Q: The target is a putative DNA methylase from the Terrabacteria group.

Target sequence: MTPAEAFLWQKLRGSRLGWFHFRRQQIIDGFIADFYCQAAGLVVELDGAVHDERKGYDAERDAIIAAHGLRILRFPNSRIESEVGTVLAEILAAAREATADP

Starting binder: MEEIFEQARNYTDNEFMDELDERMGEMSEEDFAEAYRVMREIGVSDEEVEDFREAGEAYLARRAQ

Folding the sequences together gives this model.
């Protein structure tokens, strides 16, 4: 795990974010999701320098995730390092939206 | 839960964990204890087992009231 991933995990572990359980480094249909919440159908991805070498694969990866009915939230590593509280608020809001009835 | 544990070797690790996550909010202490045992038997890493245990203990503590 990168330092940013490790830092975010410390905030997500143990269902600490709104009682949503996240798994880390989750394999979904052949790719690895940084963080995954099954109850909310939510994948959280941290973008780093490696992102440039995966540009074409991101589209295929997104299609696979969408085929499972999952939503992707992407955050630059710099936001984790400088404003993790805002990142957590966005993740929590997305998870609550995903589990609320229409 | 018993059917999920009985079918555990028929699932990939990922499928088993998805089933547990779906039912986590209704699992008893006995269900969690069996889940931990089955995870180790089918080869779920110690790291993943401990991650799940931490979340499960939080849910059990919440429901103890």
């Amino acid at each position: 795990m990168t330092p940013a991933e490790a830092f975010l995990w410390q905030k997500l572990r143990g269902s600490r974010l709104g009682w949503f359980h996240f798994r880390r480094q989750q394999i979904i249909d052949g790719f690895i999701a940084d963080f995954y919440c099954q109850a909310a159908g939510l994948v959280v991805e941290l973008d780093g320098a490696v992102h440039d070498e995966r540009k074409g694969y991101d589209a295929e990866r997104d299609a696979i995730i969408a085929a499972h009915g999952l939503r992707i939230l992407r955050f630059p590593n710099s936001r984790i390092e400088s404003e993790v509280g805002t990142v957590l608020a966005e993740i929590l809001a997305a998870a609550r939206e995903a589990t609320a009835d229409p | 839960m018993e059917e999920i544990f009985e079918q555990a070797r028929n699932y990939t690790d990922n499928e088993f964990m998805d089933e547990l996550d779906e039912r986590m909010g209704e699992m008893s202490e006995e269900d969690f204890a069996e889940a931990y045992r089955v995870m180790r038997e089918i080869g779920v890493s110690d790291e993943e087992v401990e991650d799940f245990r931490e979340a499960g203990e939080a849910y059990l503590a919440r429901r103890a009231q």

A: The structures and binding effects described here, however plausible, are computed rather than measured.

Q: With the starting binder as the template, does E22A help or hurt?

A: Neither, in the prediction. Binder Glu22, in helix 2, hydrogen-bonds to target Gln38 through its backbone, while alanine only grazes that residue. The glutamate side chain seems to contribute little, and the template stays as it is.

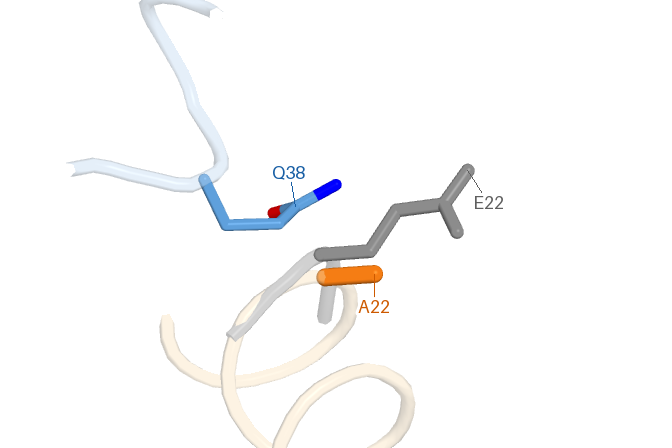
E22A is shown beside target Gln38, with the old side chain gray, the new one orange and the target blue. Here and below, any dashes link polar atoms that lie close in one sampled model; the text follows the consensus of the predictions, so the two can differ.

Q: Is M24I affinity-enhancing, affinity-reducing or neutral?

A: It is predicted to enhance affinity. Binder Met24, in helix 2, rests against target His21, which isoleucine hardly reaches. Elsewhere, binder Tyr59 gains packing and a hydrogen bond with target Ser15. The shorter, branched side chain may let the binder settle differently, so the benefit could be indirect. This design becomes the template.

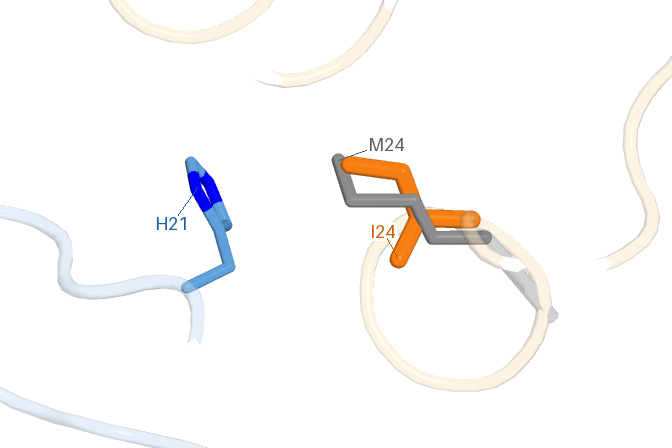
M24I is shown beside target His21.

Q: Would D21L/E22L/F52L/A55Q bind any differently from the template?

A: Yes, far more weakly by prediction. In the template, binder Asp21 forms a salt bridge with target Arg23 and a hydrogen bond with target His21, while binder Glu22 skims target Gln38. From helix 4, Phe52 and Ala55 lie against target His21, with Ala55 also meeting target Gly14. The variant cannot be placed reliably on the target. Lost charge pairing and crowding at position 55 are plausible causes, but neither is isolated. The template stands.

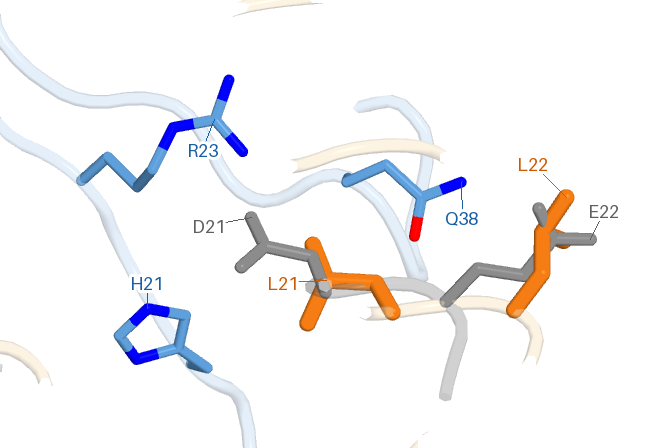
D21L/E22L is overlaid on the template's pose near target His21, Arg23 and Gln38.

Q: With A55S, does the binder become less sticky toward the target?

A: Yes, it is predicted to be much less sticky. The binder's alanine fits against target Gly14 and His21, and with serine no dependable binding arrangement emerges. A hydroxyl can be costly in a snug site unless it finds hydrogen-bond partners, though there are no reliable new contacts to check that idea against. The template is unchanged.

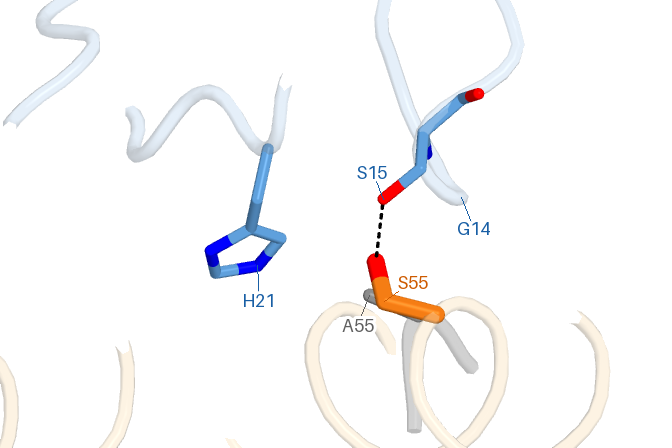
A55S is shown with target Gly14, Ser15 and His21.

Q: Does D21P/E47A/E54N/R62M help or hurt?

A: It hurts predicted binding badly. The template's Asp21 pairs with target Arg23, its Glu47 with target Arg24, and its Glu54 with target Arg13 and Arg16, while its Arg62 leans on target Trp19. How the variant would sit is uncertain. It strips acids from an arginine-rich interface and puts a proline in helix 2, either of which could be damaging. These changes are dropped.

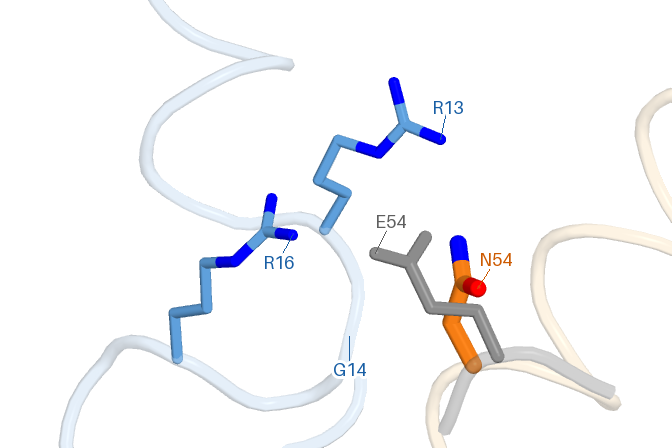
E54N is overlaid on the template's pose near target Arg13, Gly14 and Arg16.

Q: How would you classify D13N/A55S/Y59R: affinity-enhancing, affinity-reducing or neutral?

A: Strongly affinity-enhancing, as modelled. Binder Ser55 keeps alanine's packing on target Gly14 and His21 and adds hydrogen bonds to target Ser15, its backbone and His21. Binder Arg59 loses tyrosine's packing on target Ser15, but still hydrogen-bonds to it and to the backbone of target Trp19, and still lies against that tryptophan. Binder position 13 has no lasting contact either way, and binder Asn14 loses its hydrogen bond to target Arg23.

Since A55S alone fares so poorly, its effect appears to depend on its companions. Arg59, a helical turn away, may let the hydroxyl reach its partners, but no single change can take the credit. This design is the new template.

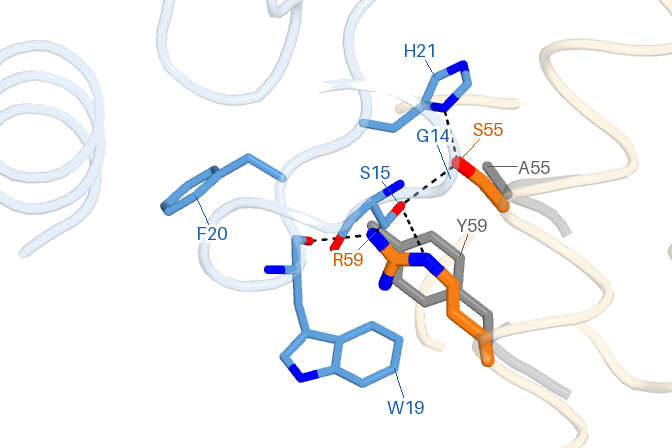
A55S/Y59R is shown with target Gly14, Ser15, Trp19, Phe20 and His21.

Q: Would E22A make this template bind any differently?

A: No, predicted binding is essentially the same. Here binder Glu22 only brushes target Gln38, and Ala22 makes a backbone hydrogen bond to it. Such a bond needs no particular side chain, which fits the neutral result on both templates. Glu22 stays.

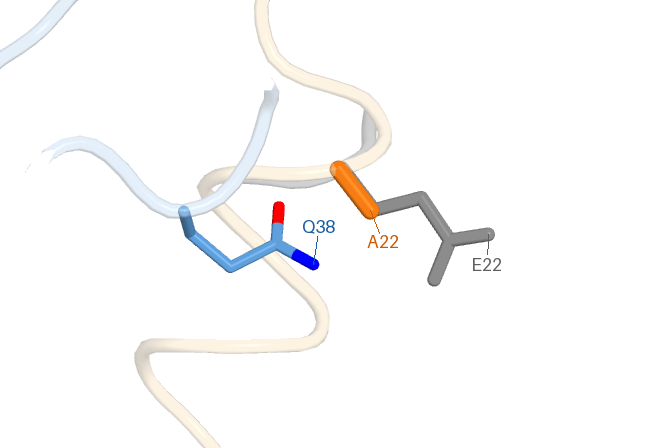
E22A is shown next to target Gln38.

Q: Does I24L/E54T/S55N/R59K make the binder less sticky?

A: Yes, far less sticky in the prediction. The changes affect binder Ile24, now resting on target His21, the salt bridges of binder Glu54, and the hydrogen bonds that binder Ser55 and Arg59 make around target Ser15. No trustworthy complex results. Threonine lacks the charge and asparagine may be too large, but the blame cannot be divided. The template is retained.

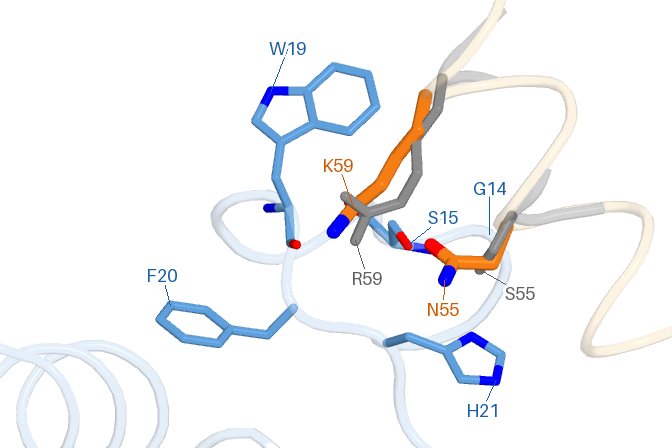
S55N/R59K is overlaid on the template's pose near target Gly14, Ser15, Trp19 and His21.

Q: Does F5L/F32T/F52Y/R59H help or hurt?

A: It hurts computed binding greatly, and the contacts do not explain why. Binder Tyr52 meets target His21 as phenylalanine does, and binder His59 preserves arginine's interactions with target Ser15 and Trp19. Positions 5 and 32, in binder helices 1 and 3, have no stable target contact before or after, though losing their aromatic rings might loosen the fold. Nothing is carried forward.

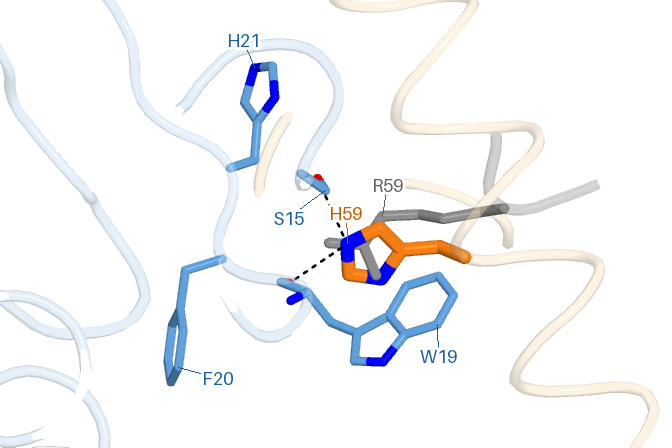
R59H is shown with target Ser15, Trp19, Phe20 and His21.

Q: Does E2K/E19L/G25D/V38I count as affinity-enhancing, affinity-reducing or neutral?

A: Affinity-enhancing, according to the prediction. These positions lie in binder helices 1 to 3, and none holds a steady target contact with either residue, so the interface offers no direct explanation. Replacing a helical glycine or adjusting internal packing might steady the binder. The changes enter the template together.

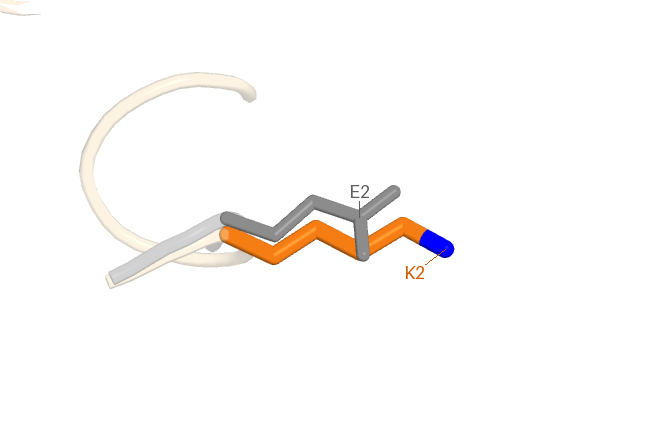
E2K is shown with no target residue close enough to draw.

Q: Would D21E/E22H/A58F/R62M leave binding any different from the template's?

A: Yes, it is expected to be much weaker. Locally, binder Glu21 keeps the salt bridge to target Arg23 and trades contact with target Gln38 for His21. Binder His22 retains the backbone bond to Gln38 but not the packing. Binder Phe58 and Met62 stay on target Trp19, with Phe58 also reaching target Ser15. However, binder Asn14 loses its hydrogen bonds to target Gln26 and the Ile27 backbone, and binder Ile24 leaves target His21. This suggests that helix 2 is displaced. The template stays.

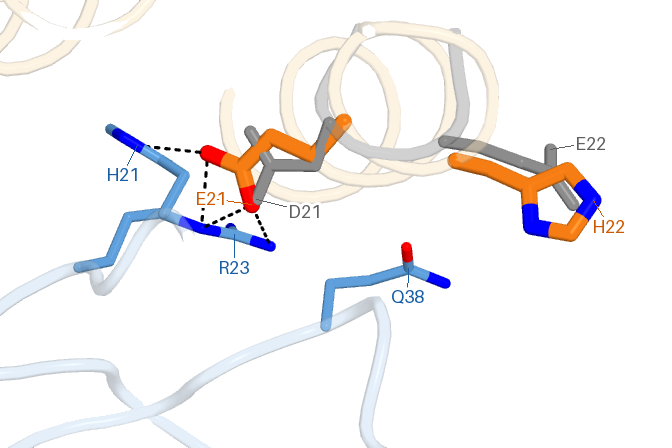
D21E/E22H is shown with target His21, Arg23 and Gln38.

Q: With D21N/E22V/F52W/R62K, is the binder less sticky?

A: Yes, the modelled binder is far less sticky. Its Asn21 gives up the salt bridge to target Arg23 and bonds to the backbone of target His21, and its Val22 scarcely meets target Gln38. Binder Trp52 adds a hydrogen bond to His21, while binder Lys62 remains on target Trp19. Target Arg23 finds other partners in binder Asn14 and Glu48, but Asn14 releases the backbone of target Ile27. The gains apparently fail to offset the losses, and the design is set aside.

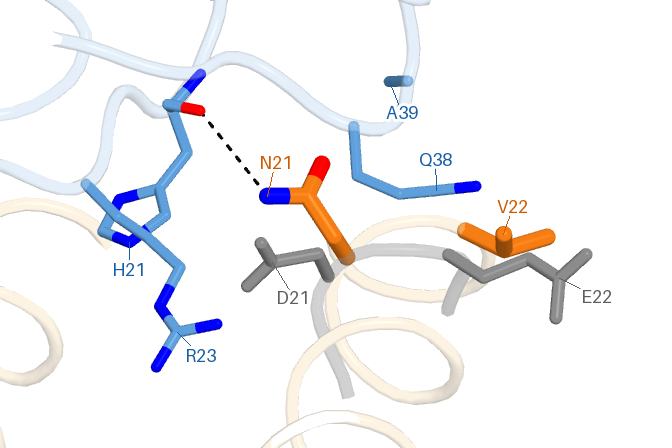
D21N/E22V is shown with target His21, Arg23, Gln38 and Ala39.

Q: Does Q7R/A33L/F52W/R59H help or hurt?

A: It hurts, with a large predicted loss. Binder positions 7 and 33 make no persistent target contact, and Trp52 and His59 keep their predecessors' interactions. Yet binder Ile24 slips off target His21, and binder Ala58 off target Trp19. The new rings may disturb neighbouring packing, although neither is tested alone. The template holds.

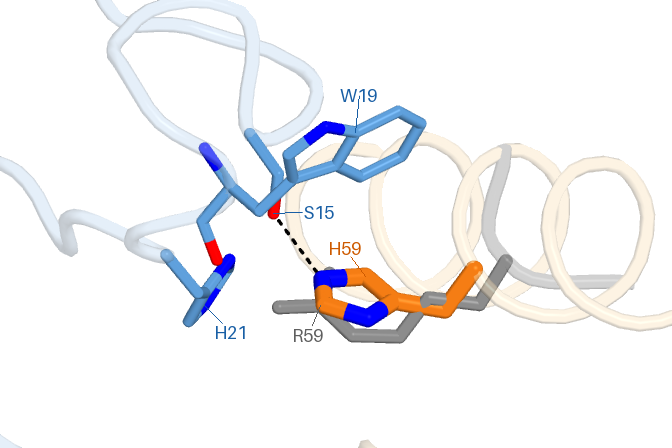
R59H is shown beside target Ser15, Trp19 and His21.

Q: Is D18S/I24L/E48D/E54Y affinity-enhancing, affinity-reducing or neutral?

A: Sharply affinity-reducing, as computed. Binder Ser18 hydrogen-bonds to target Gln38 but lacks aspartate's salt bridge to target Arg23. Binder Tyr54 lies against target Gly14 and Arg16 without glutamate's charge pairing. Binder Leu24 still meets target His21, and binder Asp48 gains a salt bridge to target Arg24, while binder Asn14 loses target Gln26 and Ile27. Removing the acids at 18 and 54 is a likely contributor. The changes are not kept.

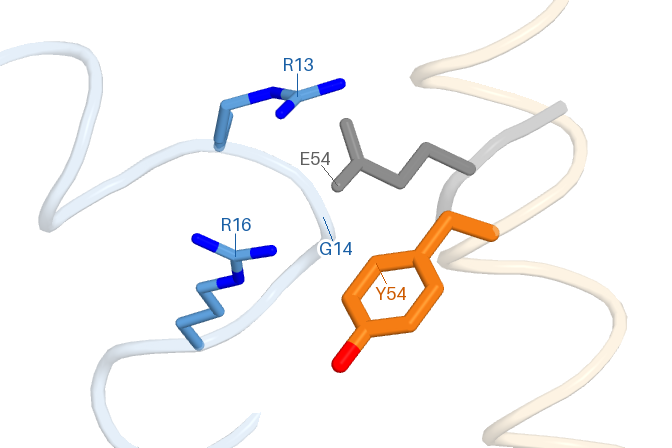
E54Y is shown with target Arg13, Gly14 and Arg16.

Q: Would D18Q bind any differently from the template?

A: Yes, far more weakly in the prediction. Binder Asp18 forms a salt bridge with target Arg23 and rests against target Gln38, whereas glutamine only grazes them and target Gln26. Binder Glu48 picks up Arg23 amid other rearrangements, and binder Asn14 loses the backbone of target Ile27. As a lone change, this is good evidence that the short, charged side chain matters here. Asp18 stays.

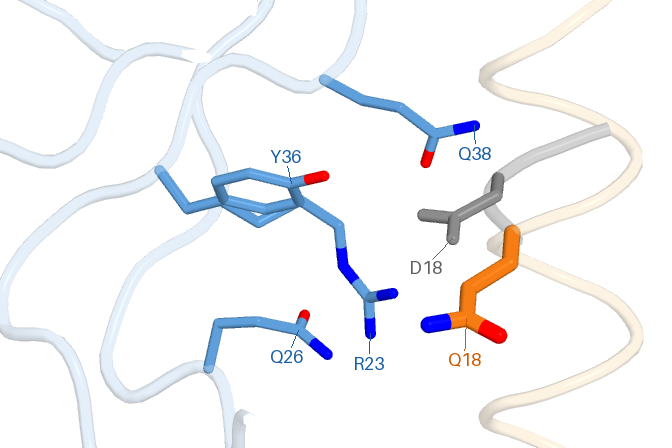
D18Q is shown with target Arg23, Gln26, Tyr36 and Gln38.

Q: Does the binder become less sticky with D18K/F52H/E54W?

A: Yes, it is predicted to become much less sticky. Lysine puts a positive charge where binder Asp18 pairs with target Arg23, tryptophan removes the acid facing target Arg13 and Arg16, and histidine replaces the phenylalanine against target His21. No convincing placement emerges, so charge mismatch remains an inference. The template is unchanged.

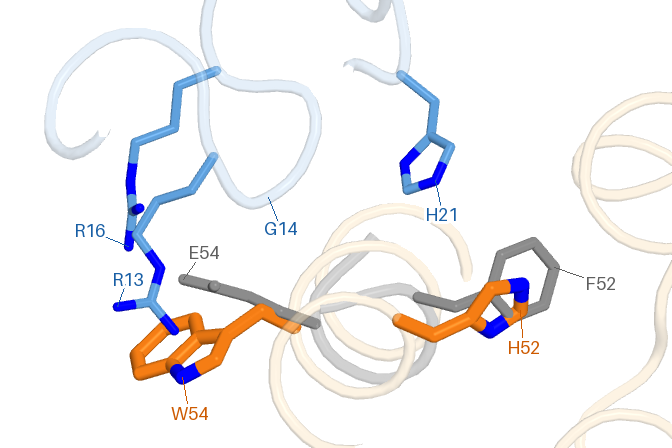
F52H/E54W is shown with target Arg13, Gly14, Arg16 and His21.

Q: Which design is best overall?

A: The one that accumulates M24I, D13N/A55S/Y59R and E2K/E19L/G25D/V38I, which is predicted to bind far better than the starting binder, with a confidently modelled interface.

Its sequence: MKEIFEQARNYTNNEFMDLLDERIDEMSEEDFAEAYRIMREIGVSDEEVEDFRESGEARLARRAQ

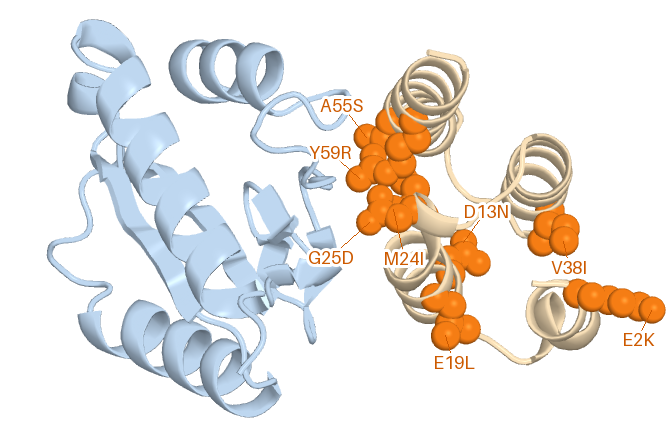
The whole final complex shows the target in pale blue and the binder in pale orange, with side chains that differ from the start as orange spheres.

Q: What does this target want from a binder?

A: The predictions favor acids on binder helices 2 and 4 facing the target's arginines: Asp18 and Asp21 for target Arg23, Glu47 and Asp51 for target Arg24, and Glu54 for target Arg13 and Arg16. The evidence is most direct for Asp18. Binder Asn14 adds hydrogen bonds to the target strand at Gln26 and Ile27, which several poorer designs disrupt.

They also favor hydrophobic binder residues, Ile24 and Phe52, against target His21, with binder Ala58 and Arg62 against target Trp19. A small hydrogen-bonding serine at binder position 55 suits target Ser15 and His21 when it comes with Arg59 and Asn13, but is harmful alone. Binder position 22 tolerates alanine.

The predictions disfavor neutralizing Asp18. From combined changes, and so less certainly, they also argue against removing the acids at binder positions 21 and 54, enlarging the residues at 52 or 55, and placing histidine at 59.